The target is the addiction module toxin RelE from Chryseobacterium: MFKIEWTRKAEHLYLETLDFWIKHNNSATYSKKILKHVSEKEDYIANNPYAGQELFDIPDVRYVVVLKKFLIFYRINNKTIEILSFWDGHKNPQDLEL

The starting antibody Fv, with its heavy chain (HC) and light chain (LC) each numbered sequentially, is: VH: QVQLVQSGAEVKKPGSSVKVSCKASGYNDILLEISWVRQAPGQGLEYLGYISFFRGTANYNDKFKGRVTITADKSTSTAYMELSSLRSEDTAVYYCARLLFYSTSNEDDVWGQGTMVTVSS VL: DVVMTQSPLSLPVTLGQPASISCRSSQSLSFVGGQSFLYWFQQRPGQSPRRLIYKGSNRDSGVPDRFSGSGSGTDFTLKISRVEAEDVGVYYCMQSVTKAPTFGQGTKLEIK

Here is the predicted structure of the unmutated complex.
């Protein structure tokens, strides 16, 4: 089983997304759903590190999808999965910075 | 409204330890993180570390690594900071704070009232 | 281990005049979307600190328009367009690019 480590950038993007939806919805319900599905996806890639979709343009970077809307970008290094970014599909794709 | 209430002032001898509590009230945000900051008399702010309640993990300033322990009790919404092997230069006001590093809106940060810890022989 | 350096450390200002405080970091604080892992705090005499600016340039709720943050990379500035008596205090920059945030030394703003 691989260890999951979030970069500071990915952590901020993830938490900002959760915070955005709490405020937008005036409710934590959707953000709790995101939390649950992200946790399940972390467990999934910890047990299946190579299952994520490969990126052709960026070597050794993969992604998985959460709730058909969010992308988790990661790479694998010595039994560690490093989460590089958390991407909300509502954002401009040109703002994606890995 | 969110408040952070800290335990009372302490006087300690060199070589001992101190544990300061910080109770969050009026808080229902699942993303609670509590930071610990100190300020020696007449000096600037110095960051000690923080804890994420929802992950249960703490991160420390390397200067204090090995002497500081930060913990949380989710059931009481209380964070704790323990500093061991106290020295006279550890005399300071110790604050807990919710600093909102990740916020996407202009919410106000929240600071506790401060806890004076005096280390004297 | 990210060093934050403020200047000046002491800033006497005449009421109604502008003030400017500089903060430099030992490494880049760039985040995404042109924002930065940089925050400004104000500490009035005898009070706990309060945040003024988050992510480099975003003003917190209730912070007057006369406060603005700017800069990118390693160089940042807090400006007060017209200093008022209530602005007396010490101002700190802080980075959060690492898991161990660090403060600048502080800038003491006083009215002449």
């Amino acid at each position: 089983m691989f260890k999951i480590e979030w970069t500071r950038k990915a952590e901020h993007l993830y938490l900002e997304t959760l915070d955005f939806w709490i405020k937008h919805n005036n409710s934590a319900t959707y953000s709790k759903k995101i939390l649950k599905h992200v946790s399940e996806k972390e467990d999934y890639i910890a047990n299946n590190p190579y299952a994520g979709q490969e990126l052709f343009d960026i070597p050794d970077v993969r992604y998985v999808v959460v709730l058909k809307k969010f992308l988790i970008f990661y790479r694998i290094n010595n039994k560690t999965i490093e989460i590089l970014s958390f991407w909300d599909g509502h954002k401009n794709p040109q703002d994606l910075e890995l | 409204q969110v408040q952070l209430v800290q335990s009372g002032a302490e006087v300690k001898k060199p070589g001992s330890s101190v544990k300061v509590s910080c109770k969050a009230s009026g808080y229902n945000d699942i993303l609670l993180e509590i930071s610990w900051v100190r300020q020696a008399p007449g000096q600037g702010l110095e960051y000690l570390g923080y804890i994420s309640f929802f992950r249960g993990t703490a991160n420390y300033n390397d200067k204090f690594k090995g002497r500081v322990t930060i913990t949380a009790d989710k059931s009481t919404s209380t964070a704790y900071m323990e500093l061991s092997s106290l020295r006279s230069e550890d005399t300071a006001v110790y604050y807990c704070a919710r600093l909102l590093f990740y916020s996407t809106s202009n919410e106000d940060d929240v600071w506790g009232q401060g806890t004076m810890v005096t280390v004297s022989s | 281990d990210v060093v934050m350096t403020q200047s000046p450390l002491s800033l006497p200002v005449t009421l109604g005049q502008p003030a400017s405080i500089s903060c430099r970091s030992s490494q880049s604080l760039s985040f995404v979307g042109g924002q930065s892992f940089l925050y400004w705090f104000q500490q009035r005499p005898g009070q706990s600190p309060r945040r003024l600016i988050y992510k480099g340039s975003n003003r917190d709720s209730g912070v007057p328009d006369r406060f603005s943050g700017s800069g990118s990379g390693t160089d940042f500035t807090l400006k007060i367009s017209r200093v008022e008596a209530e602005d007396v205090g010490v101002y700190y920059c802080m980075q959060s690019v690492t898991k161990a945030p660090t403060f600048g030394q502080g800038t003491k703003l006083e009215i002449k």

All structures and binding effects here are computed predictions, not laboratory measurements.

Is predicted binding gained or reduced by swapping LC Ser96 to Trp, where the serine makes a backbone hydrogen bond to target Arg8?

Neither; it is about unchanged. Tryptophan rests against Arg8 in place of the hydrogen bond, while LC contacts with target Lys9 and Glu16 lapse, so gains and losses may cancel. The starting design remains the template, the best design so far, on which each candidate is built.

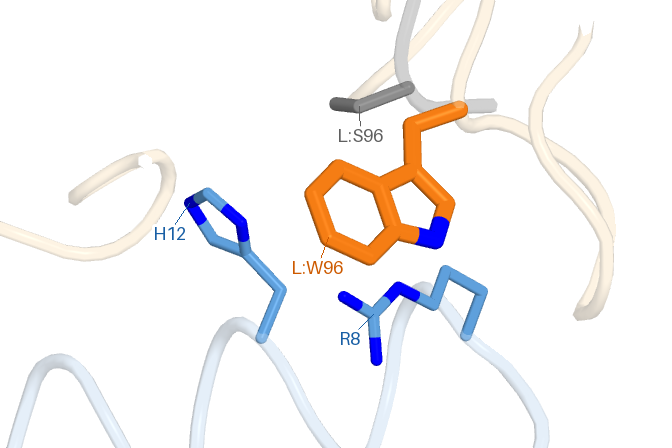
LC Ser96 to Trp, with the old side chain in gray, the new one in orange, and target Arg8 and His12 in blue. Only one of the repeated predictions is pictured each time, with dashes for its possible hydrogen bonds; only those that persist from model to model count as bonds in the text.

Up, down or flat: where does modelled binding go with HC Thr57 to Ser, at a position with no lasting target contact?

Flat. Serine makes no lasting contact either, which suggests that threonine's extra methyl group matters little here.

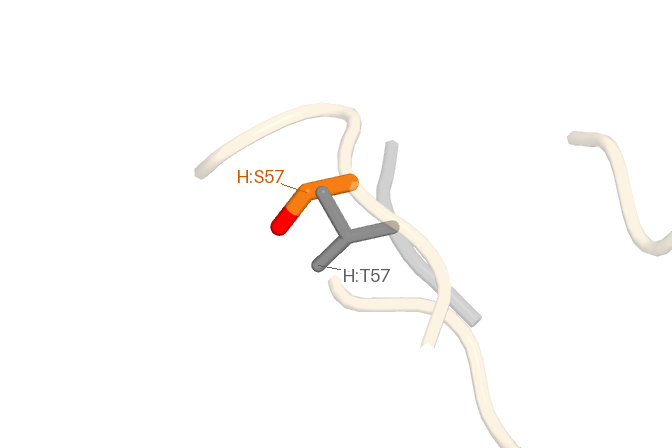
HC Thr57 to Ser, with no target residue near enough to show.

HC Leu31 lies against target Leu18, Asp19 and Ile22. Does swapping Leu31 to Ile bring about stronger predicted binding than the template's?

Yes, stronger binding is predicted, and this candidate becomes the template. Isoleucine touches the same residues. Elsewhere, HC Glu33 gains a salt bridge with target Arg8 and contact with target Leu15, and HC Tyr50 settles against Arg8, although LC Ser96 loses its bond to that arginine. Branching closer to the backbone may seat the loop better for its neighbors.

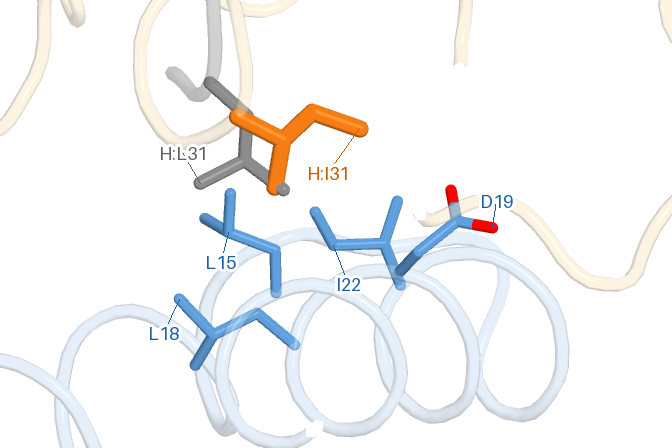
HC Leu31 to Ile, beside target Leu15, Leu18, Asp19 and Ile22.

HC Ser103 only grazes target Glu16. Is the antibody expected to be a worse binder after swapping Ser103 to Asn?

No, it is expected to bind about the same. Asparagine also just grazes Glu16, so its amide apparently finds no useful partner.

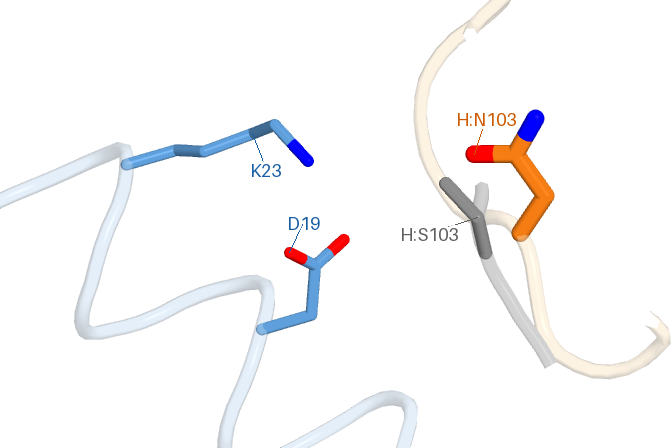
HC Ser103 to Asn, with target Asp19 and Lys23.

Should HC Ile30 to Asp, which replaces a side chain resting on target Lys32, be considered a downgrade from the template?

Yes, a predicted downgrade, even though aspartate forms a salt bridge with Lys32. An exposed charge pair competes with water, and it probably fails to repay the loss of isoleucine's nonpolar contact.

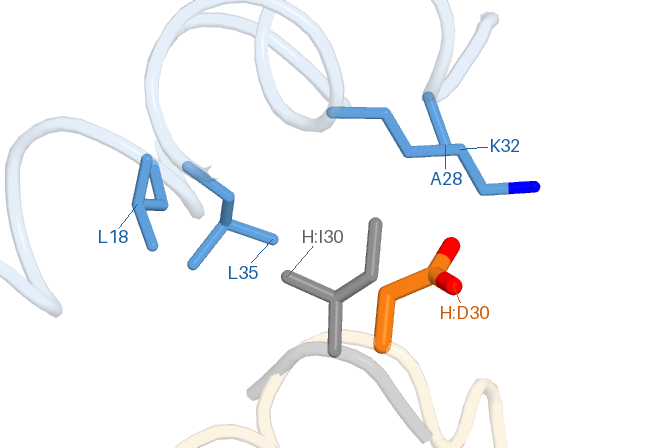
HC Ile30 to Asp, near target Leu18, Ala28, Lys32 and Leu35.

Is computed binding gained or reduced with LC Pro101 to Ser, where the proline has no consistent contact with the target?

Gained, and the swap joins the template. Serine has no consistent contact either, but LC Ser96 now makes a backbone hydrogen bond to target His12 and HC Glu107 leans on target Lys23, while LC Val32 leaves target Glu97. The effect looks indirect: removing proline's rigid ring may let the loop fit better.

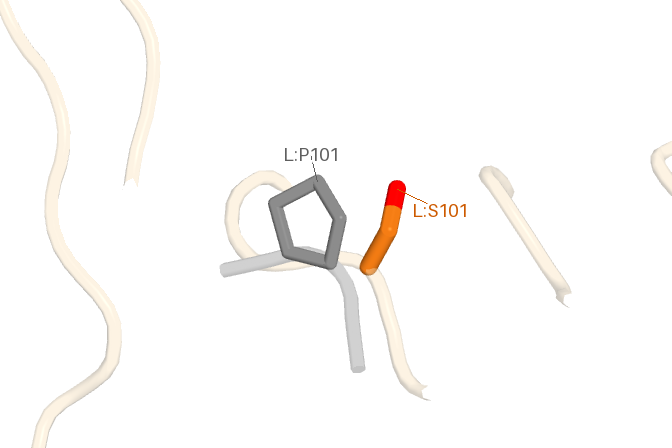
LC Pro101 to Ser, with no target residue close enough to draw.

HC Tyr50 lies against target Arg8 and hydrogen-bonds to target Glu11. Does Tyr50 to Arg send predicted binding up or down, or leave it flat?

Down. Arginine forms a salt bridge with Glu11 and still touches Arg8, but this puts two positive charges together. LC hydrogen bonds to target Trp6 and His12 also disappear. Neutral tyrosine likely suits this spot because it can engage both charged residues without repelling either.

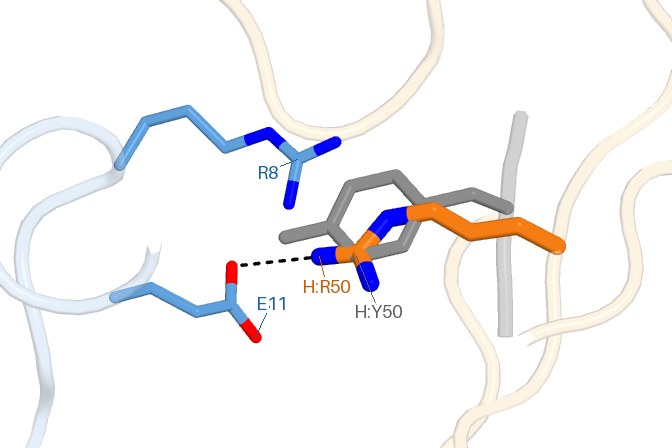
HC Tyr50 to Arg, with target Arg8 and Glu11.

In the current template, HC Ser103 brushes target Glu16, Asp19 and Lys23. Does Ser103 to Asp bring about stronger modelled binding?

No; modelled binding roughly matches the template's. Aspartate brushes only Glu16. Some HC contacts with target His12 and Lys23 are lost, while LC Lys99 gains one with target Glu11. As with asparagine, the position seems too peripheral to matter much.

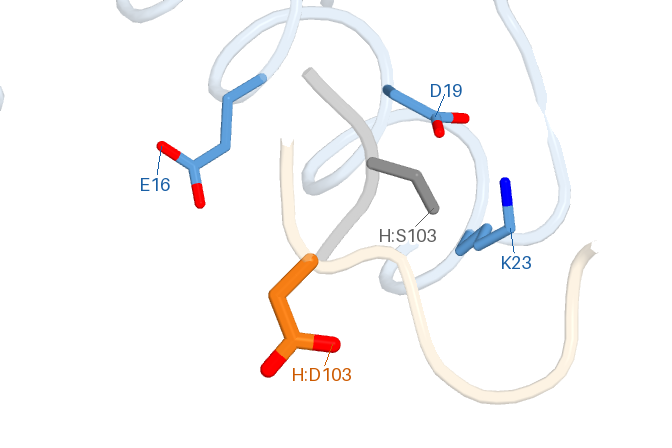
HC Ser103 to Asp, near target Glu16, Asp19 and Lys23.

Is the antibody a worse binder after HC Tyr50 to Ile, which replaces the ring on target Arg8 and the hydroxyl bonded to target Glu11?

Yes, it is predicted to bind worse. Isoleucine keeps hold of neither residue, probably because it is shorter and has no polar tip. New LC contacts with target His12 and Glu97 apparently do not compensate.

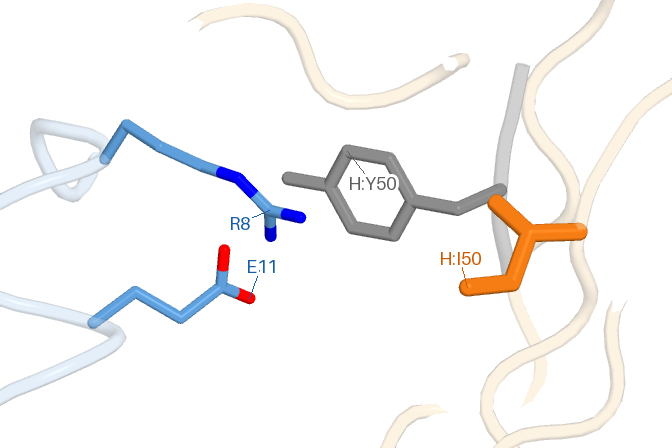
HC Tyr50 to Ile, with target Arg8 and Glu11.

Would HC Tyr50 to Val, at that same contact with target Arg8 and Glu11, count as a downgrade from the template?

Yes, a computed downgrade. Valine makes no lasting target contact, and the LC hydrogen bonds to target Trp6 and His12 are lost, although LC Phe31 and Val32 touch more of the target. Being hydrophobic seems insufficient without tyrosine's reach and hydroxyl.

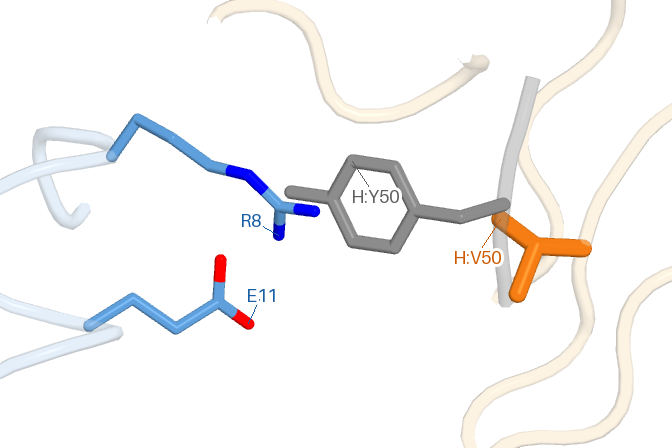
HC Tyr50 to Val, with target Arg8 and Glu11.

HC Glu33 forms a salt bridge with target Arg8 but sits near the like charge of target Glu11. Is predicted binding gained or reduced with Glu33 to Asp?

Reduced, and by a wide margin. Aspartate only skims target Arg8 and Leu15, and HC Ile31 loses contact with target Leu18 and Asp19. The charge is the same, but a side chain one carbon shorter probably cannot carry it far enough to hold the salt bridge.

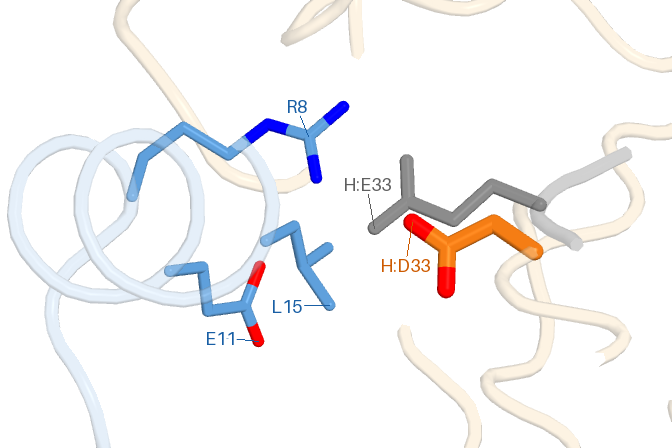
HC Glu33 to Asp, near target Arg8, Glu11 and Leu15.

Up, down or flat: how does modelled binding respond to HC Ile31 to Val, where isoleucine meets target Leu15, Leu18, Asp19 and Ile22?

Flat, so isoleucine stays. Valine covers the same patch despite being smaller. Both branch at the first side-chain carbon, unlike leucine, which supports the idea that shape counts for more than size here.

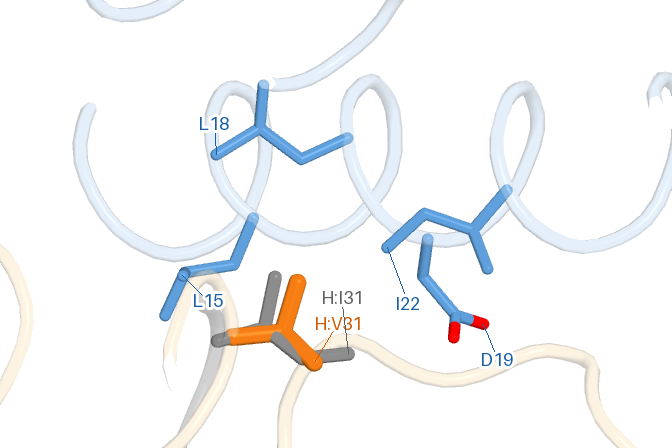
HC Ile31 to Val, beside target Leu15, Leu18, Asp19 and Ile22.

HC Ser52 has no sustained contact with the target. Does Ser52 to Leu bring about stronger binding than the template's?

Yes, binding is computed to strengthen, and this candidate becomes the template. Leucine lightly touches target Glu11 and Leu15, and HC Glu33 is no longer close to the negative charge of Glu11, though HC Tyr102 loses contact with target His12. The larger side chain may fill a gap and ease that repulsion.

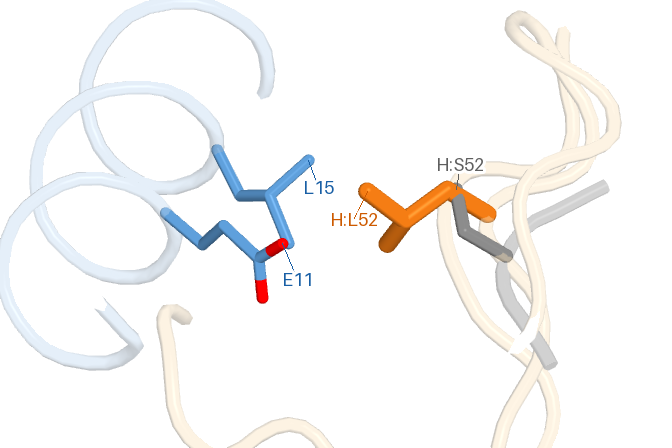
HC Ser52 to Leu, with target Glu11 and Leu15.

With HC Tyr50 still resting on target Arg8 and bonded to target Glu11, is the antibody a worse binder after Tyr50 to Thr?

Yes, it is predicted to bind far worse. Threonine has a hydroxyl but makes no stable target contact. The salt bridges from HC Glu33 to Arg8 and from LC Lys99 to Glu11 also vanish, suggesting that tyrosine supports a network spanning both antibody chains.

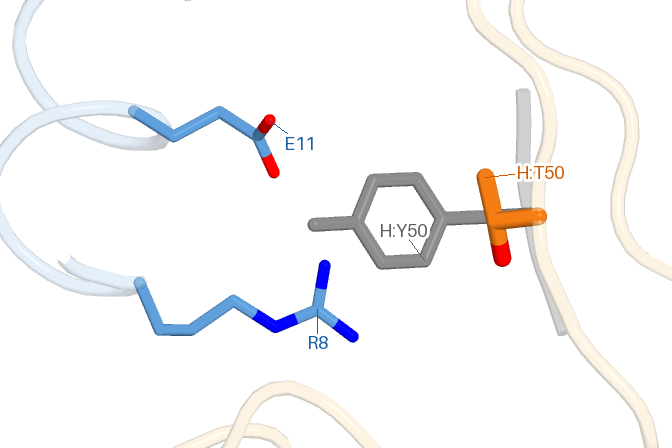
HC Tyr50 to Thr, with target Arg8 and Glu11.

Should HC Asp29 to Thr, where the aspartate just brushes target Ala28, be considered a downgrade?

No, essentially a lateral move in predicted binding. Threonine has no regular target contact. Elsewhere, HC Tyr102 regains target His12 and LC Val32 regains target Glu97, while LC Ser96 loses its backbone bond to His12, and these shifts may offset one another.

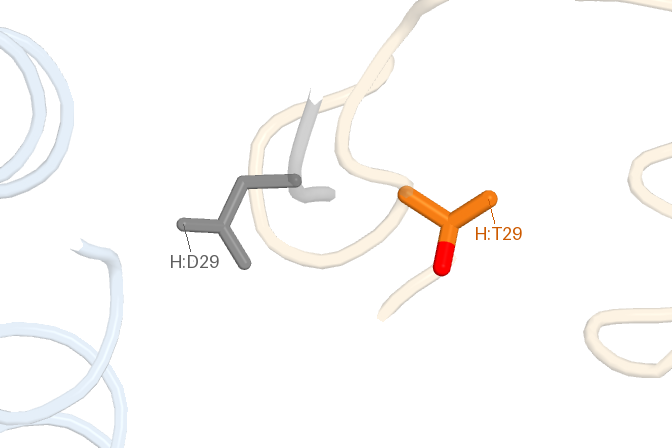
HC Asp29 to Thr, with the old binder overlaid on the new pose and no target residue near enough to show.

HC Arg55 lies against target Trp6 and forms a salt bridge with target Glu42. Is expected binding gained or reduced with Arg55 to Lys?

Neither; it is about unchanged, and the template keeps arginine. Lysine preserves the salt bridge but gives up Trp6, so the positive charge may matter more than contact with the ring.

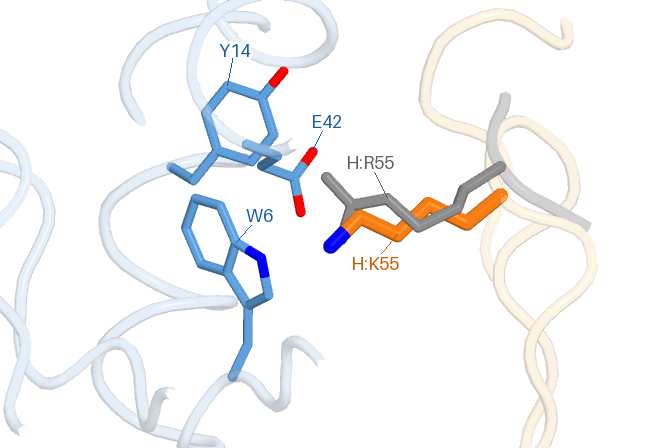
HC Arg55 to Lys, near target Trp6, Tyr14 and Glu42.

Which candidate ranks highest overall?

The one combining HC Leu31 to Ile, LC Pro101 to Ser and HC Ser52 to Leu, which is predicted to bind far better than the starting design and has a confidently modelled interface.

Its sequence is: VH: QVQLVQSGAEVKKPGSSVKVSCKASGYNDIILEISWVRQAPGQGLEYLGYILFFRGTANYNDKFKGRVTITADKSTSTAYMELSSLRSEDTAVYYCARLLFYSTSNEDDVWGQGTMVTVSS VL: DVVMTQSPLSLPVTLGQPASISCRSSQSLSFVGGQSFLYWFQQRPGQSPRRLIYKGSNRDSGVPDRFSGSGSGTDFTLKISRVEAEDVGVYYCMQSVTKASTFGQGTKLEIK

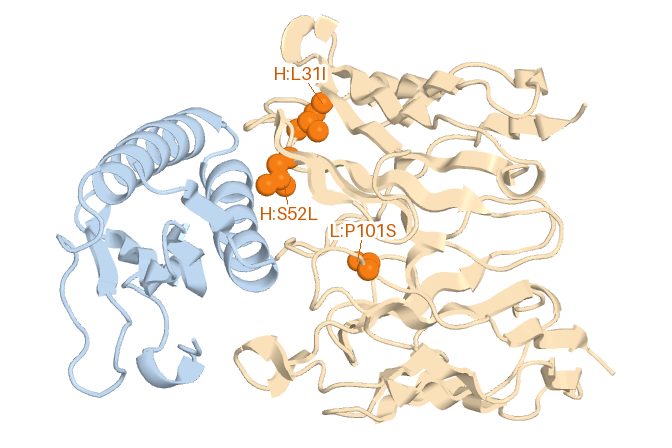
The whole final complex, with the target in pale blue, the binder in pale orange and the side chains that differ from the start as orange spheres.

What does this target want from a binder?

Most clearly, the predictions favor side chains that reach and complement target Arg8 and Glu11. At HC 50, tyrosine engages both and outranks arginine, isoleucine, valine and threonine. At HC 33, glutamate holds a salt bridge that aspartate does not. LC Lys99 adds a positive partner for Glu11.

Nearby, they favor nonpolar side chains: isoleucine at HC 30 against target Lys32 and Leu35, isoleucine or valine at HC 31, and leucine at HC 52. Either arginine or lysine at HC 55 pairs with target Glu42, and serine is preferred to proline at LC 101, probably for loop shape. HC 29, 57 and 103 and LC 96 tolerate the swaps tried without benefiting.

Other parts of the modelled interface are untested by swaps. HC Phe54, Phe101 and Tyr102 and LC Phe31 and Phe37 lay aromatic rings on the target's helices, while LC Lys55 pairs with target Glu16 and HC Glu107 with target Lys23.

The predictions argue against shortening HC 33 or HC 50, placing a positive charge at HC 50 beside target Arg8, or trading the nonpolar contact at HC 30 for a salt bridge.